# Minibinder variants against Vibrio TusB

The target is the sulfurtransferase complex subunit TusB from Vibrio.

Target sequence: MLHIVKNSPALAQASAYLMPDDVILLIEDAVYHAIEAKNDQSNKKDPKDPYLYLKQDLEARGLVLDCVDTCQAVDYYDFVLLSEQHQQSMTWE

Starting binder sequence: QYRKRRAAFIAEVIAITKEEVKDPGTSPSLLAQLIDIYIAVLAGGPMGELVVDKKRKRAWVIPANQ

All structures and binding outcomes here are computed predictions, with no experiments behind them.

## Ala32 to Arg

In the starting binder, the first reference, Ala32 on helix 2 rests against target Tyr76. Relative to this reference, Arg is predicted to strongly favor complex formation. Arg32 keeps the contact, hydrogen-bonds to Tyr76 and forms a salt bridge with target Asp57. Its reach and positive charge probably explain the gain, even though binder Asp36 now lies near the like-charged target Glu28. This design becomes the reference.

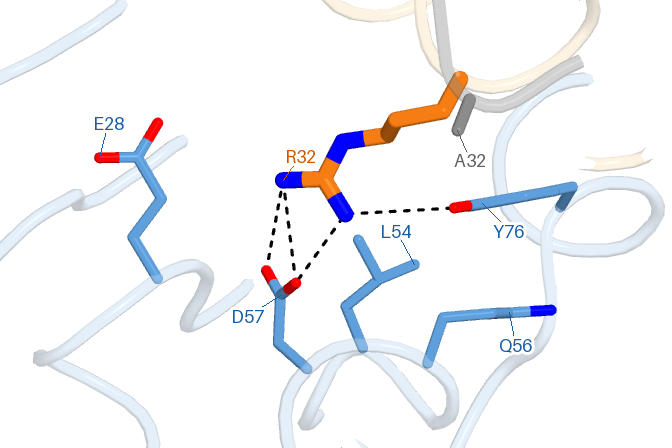
Ala32 to Arg, with the old side chain gray, the new one orange and target residues, including Asp57 and Tyr76, blue. Dashes in these pictures mark polar contacts in a single prediction; only those that persist from model to model count as bonds in the text.

## Arg32 to His, Ile35 to Val

Binder Arg32 engages target Asp57 and Tyr76, while Ile35, a turn along, touches target Tyr76 and Phe79. With His and Val in their places, predicted binding is greatly reduced. Both keep their aromatic partners, but His32 lacks the salt bridge, a likely cost that cannot be separated from shortening residue 35.

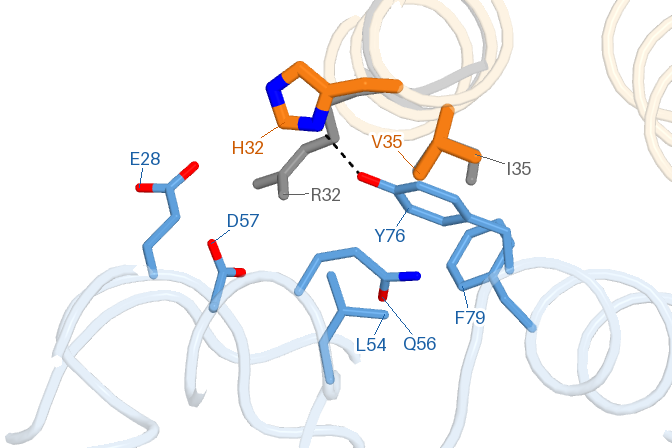
Arg32 to His and Ile35 to Val, with target Asp57, Tyr76 and Phe79.

## Lys18 to Arg, Val21 to Lys

On binder helix 1, Lys18 touches target Val80 and pairs with Glu84, while Val21 meets target Tyr76 and Tyr77. The replacements are predicted to make a much poorer binder. No reliable bound arrangement emerges. Since Arg preserves the charge at 18, putting Lys in the hydrophobic site at 21 is the likelier problem.

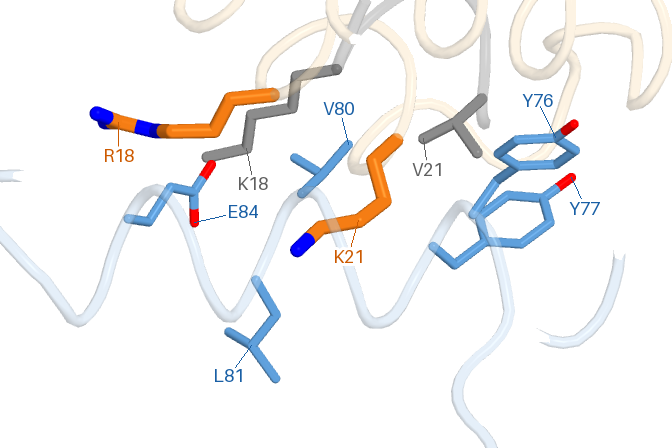
Lys18 to Arg and Val21 to Lys, with target Tyr76, Tyr77 and Glu84.

## Val21 to Phe

Binder Val21, against target Tyr76 and Tyr77, is now replaced alone. In the model, Phe strongly disfavors complex formation. It touches both tyrosines, but binder Leu31 loses contact with Tyr76, suggesting that the ring is too bulky for the surrounding fit.

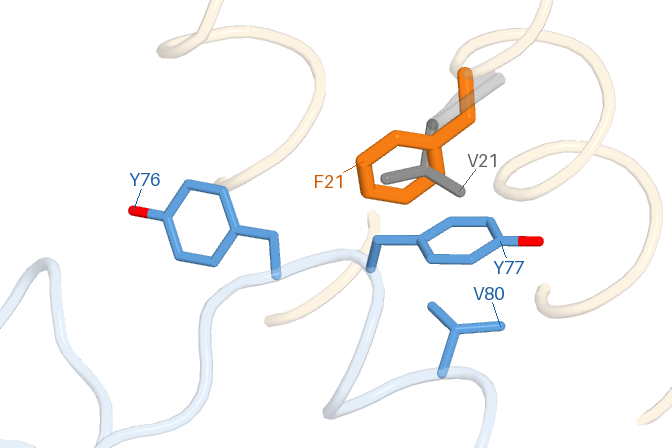
Val21 to Phe, with target Tyr76, Tyr77 and Val80.

## Ile35 to Leu, Ala43 to Ser

On binder helix 2, Ile35 meets target Tyr76 and Phe79, and Ala43 meets target Thr91. With both replaced, binding is expected to fall sharply. Leu35 keeps its partners, whereas Ser43 only grazes target Thr91 and Glu93. Binder Tyr38 trades target Ser83 for Ile4 and Ser89, and binder Ile39 loses Phe79, so the helix may sit less snugly.

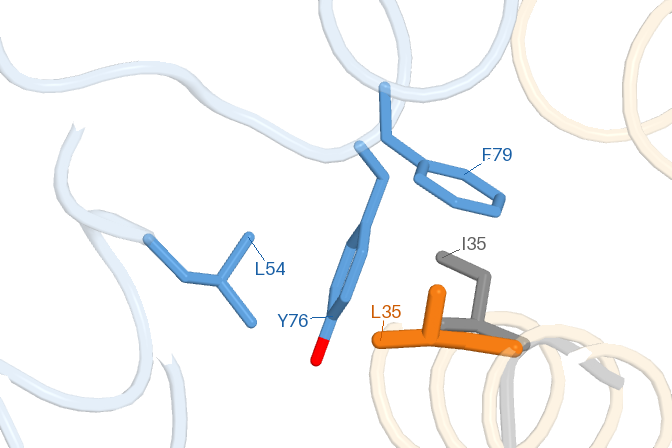
Ile35 to Leu, with target Leu54, Tyr76 and Phe79.

## Arg32 to Met

Binder Arg32 bonds to both target Asp57 and Tyr76. Against the reference, Met is predicted to give a far poorer binder. Long but uncharged, it makes neither bond and only brushes Tyr76, which suggests that length alone is insufficient here.

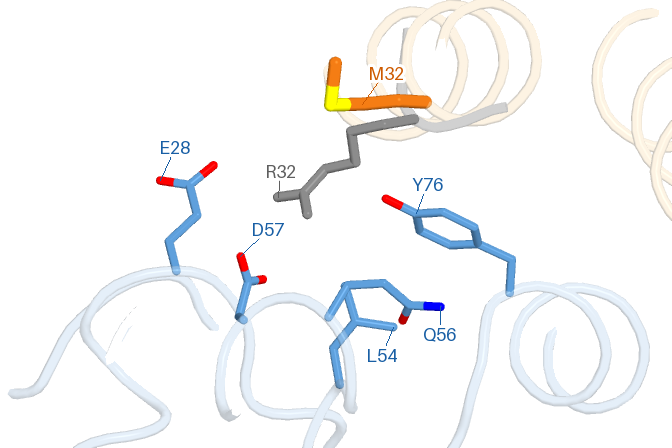
Arg32 to Met, with target Asp57 and Tyr76.

## Thr17 to Phe, Tyr38 to Trp

Binder Thr17 on helix 1 touches target Val80, and Tyr38 on helix 2 touches target Phe79 and Ser83. Enlarging both is predicted to strongly disfavor complex formation. Phe17 adds target Tyr76, and Trp38 adds target Ile4 and Ser89. These extra contacts do not explain the decline, though crowding is possible.

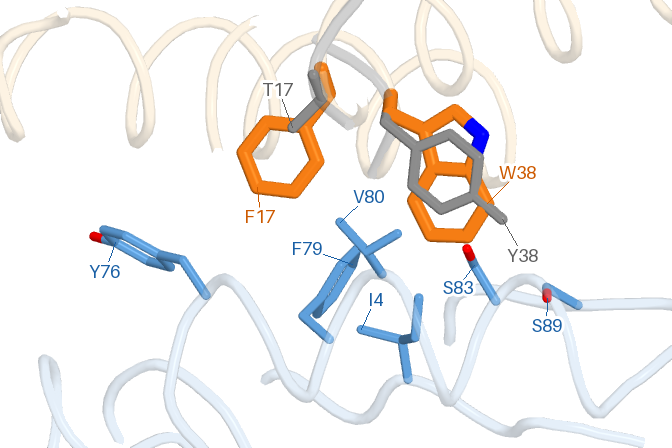
Thr17 to Phe and Tyr38 to Trp, with target Ile4, Tyr76, Phe79 and Val80.

## Tyr38 to Lys

Binder Tyr38 lies against target Phe79 and Ser83. With Lys there, modelled binding is greatly reduced. The binder cannot be placed with confidence, perhaps because a charge is poorly tolerated beside Phe79.

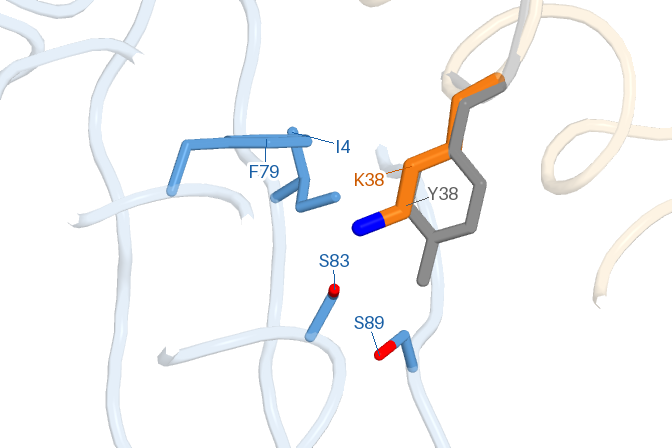
Tyr38 to Lys, laid onto the reference's pose, with target Phe79 and Ser83.

## Ala7 to Glu, Met47 to Pro

Neither Ala7 in binder helix 1 nor Met47 in a binder loop steadily touches the target. Replacing them is predicted to make a poorer binder. The new residues also lack steady contacts, so the interface offers no explanation.

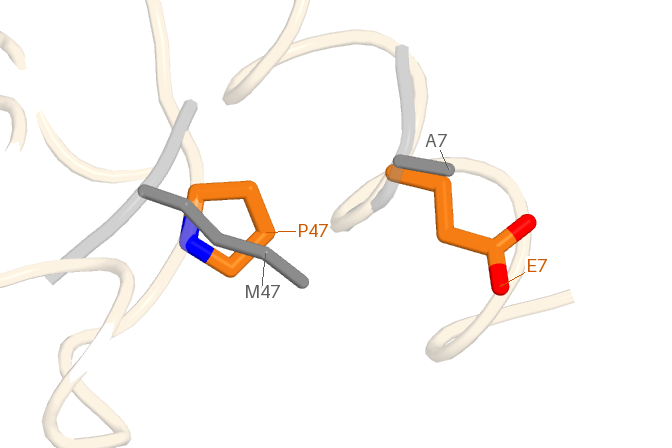
Ala7 to Glu and Met47 to Pro, with no target residue close enough to draw.

## Ile10 to Arg, Tyr38 to Leu

Binder Ile10 on helix 1 has no steady target partner, while Tyr38 meets target Phe79 and Ser83. Together, the replacements are predicted to favor complex formation. Arg10 hydrogen-bonds to the backbone of target Ser83 and His86, and Leu38 retains Phe79. Binder Lys18 and Lys22 gain target Tyr77, while binder Ile39 loses target Ile27 and its backbone hydrogen bond to Thr91. The smaller Leu may make room for Arg10, but neither change is isolated. This design becomes the reference.

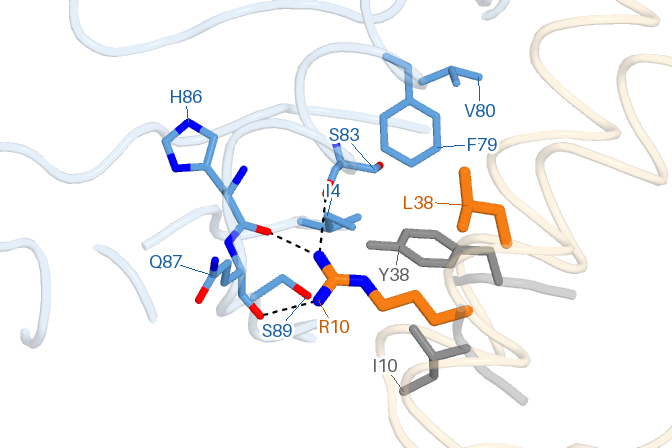
Ile10 to Arg and Tyr38 to Leu, with target Phe79, Ser83 and His86.

## Arg58 to Lys

Arg58, on the binder's second strand, makes no steady target contact. With Lys in its place, binding is expected to be maintained. Lys58 likewise has no target partner and keeps the charge, which probably explains the tolerance. The reference retains Arg58.

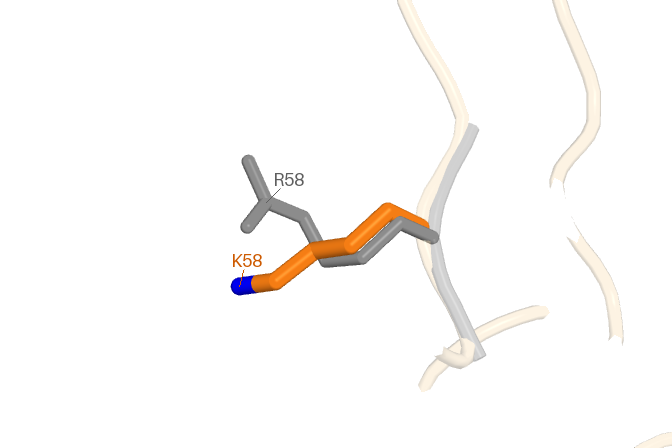
Arg58 to Lys, with no target residue close enough to draw.

## Arg32 to Phe, Leu42 to His

Binder Arg32 pairs with target Asp57 and touches Tyr76, while Leu42, further along helix 2, skims target Ile4, Phe79, Ser83 and Ser89. The replacements are predicted to yield a poorer binder. His42 settles against those residues and hydrogen-bonds to both serines, while Phe32 keeps only Tyr76. The lost salt bridge plausibly outweighs the new contacts.

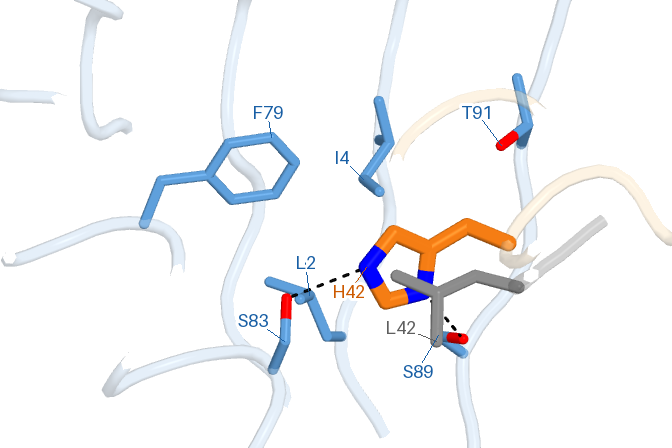
Leu42 to His, with target Ile4, Phe79, Ser83 and Ser89.

## Val21 to Leu, Leu38 to Ile

Binder Val21 touches target Tyr76 and Tyr77, and binder Leu38 touches target Phe79. In the model, these replacements leave complex formation about unchanged. Both keep their partners, suggesting that similar aliphatic side chains fit, although some helix 1 contacts lapse, including Arg10's bond to target His86. The reference stays as it is.

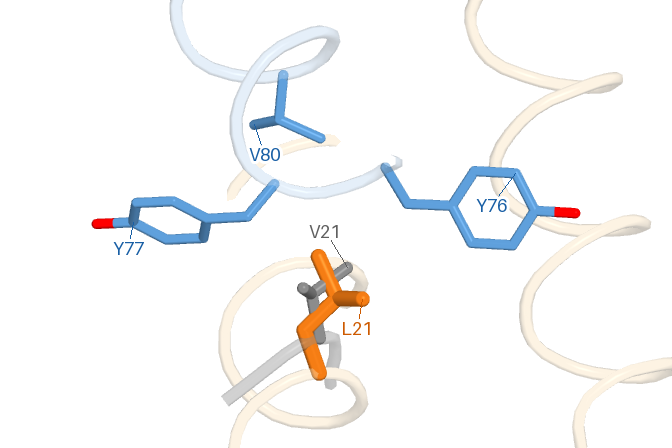
Val21 to Leu, with target Tyr76, Tyr77 and Val80.

## Lys18 to Met, Leu38 to Tyr

Binder Lys18 touches target Tyr77 and Val80 and pairs with Glu84, while binder Leu38 meets target Phe79. With Met and Tyr there, predicted binding is reduced. Met18 gains target Leu81 but forfeits the salt bridge. Tyr38 hydrogen-bonds to target Ser83, while binder Arg10 loses its bonds to the target backbone. Either loss could contribute.

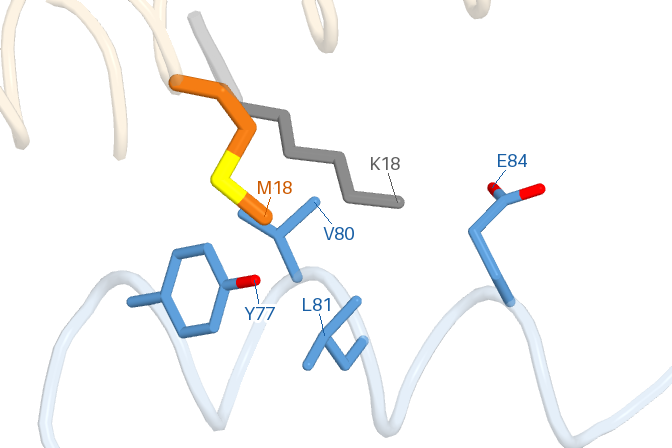
Lys18 to Met, with target Tyr77, Val80, Leu81 and Glu84.

## Ile14 to Tyr, Thr17 to Phe

On binder helix 1, Ile14 touches target Ser83 and Glu84, and Thr17 touches target Val80. The two replacements are predicted to make a much poorer binder. Tyr14 hydrogen-bonds to the Ser83 backbone, and Phe17 reaches target Tyr76 and Tyr77. However, binder Arg10 loses its bonds to the target backbone, possibly displaced by the added bulk.

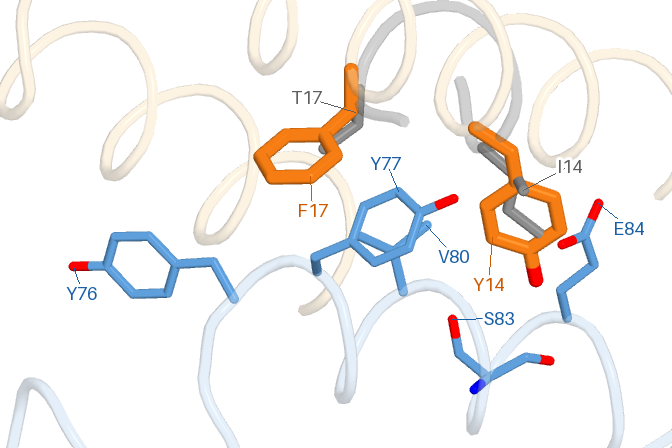
Ile14 to Tyr and Thr17 to Phe, with target Tyr76, Tyr77, Val80 and Ser83.

## Gln1 to Ser, Leu31 to Lys

The binder's terminal Gln1 has no steady target contact, and Leu31 on helix 2 leans on target Tyr76. The replacements are predicted to favor complex formation. Ser1 remains unengaged and Lys31 keeps Tyr76, while binder Leu38 gains target Val80 and binder Ile14 loses target Ser83. Lys may lay its hydrocarbon stem along the ring with its charge in water, but the contacts do not clearly explain the gain. This design becomes the reference.

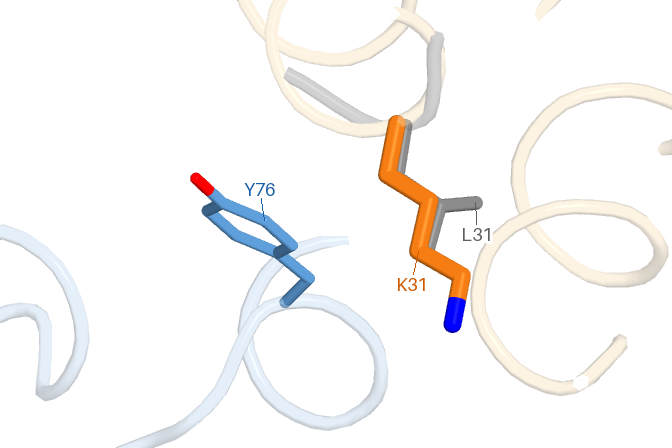
Leu31 to Lys, with target Tyr76.

## The design with Ser1, Arg10, Lys31, Arg32 and Leu38

This last reference ranks best overall. Its modelled interface is confident, and it is predicted to bind far better than the start.

Final sequence: SYRKRRAAFRAEVIAITKEEVKDPGTSPSLKRQLIDILIAVLAGGPMGELVVDKKRKRAWVIPANQ

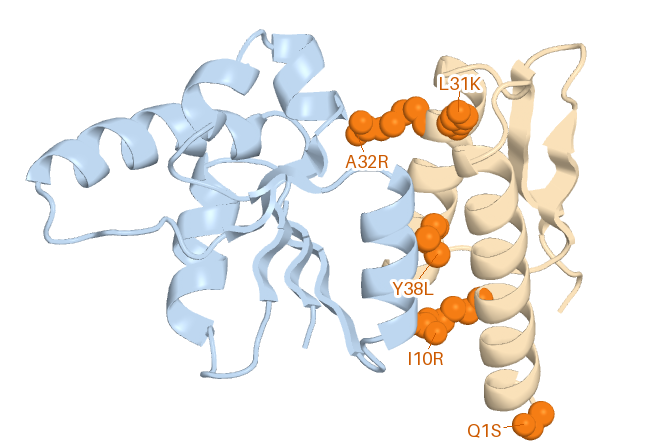
The final complex, with the target pale blue, the binder pale orange and side chains that differ from the start as orange spheres.

## What the predictions favor against TusB

The predictions favor two binder helices covering target Tyr76, Tyr77, Phe79 and Val80 with moderately sized aliphatic side chains: Val or Leu at 21, Ile at 35 and 39, and Leu or Ile at 38.

Long, positively charged binder residues surround this patch. Arg32, paired with target Asp57, has the clearest support. The best design also has Lys18 paired with target Glu84, Arg10 reaching the target backbone at Ser83 and His86, and Lys31 on target Tyr76, although these positions are varied only alongside others.

The predictions argue against giving up Arg32 or placing Phe at 21 or Lys at 38. Paired replacements also cast doubt on Lys at 21, aromatic rings at 14 and 17, and Trp at 38. Added contacts alone do not improve predicted binding, and preserving the fit and the salt bridges appears to matter more.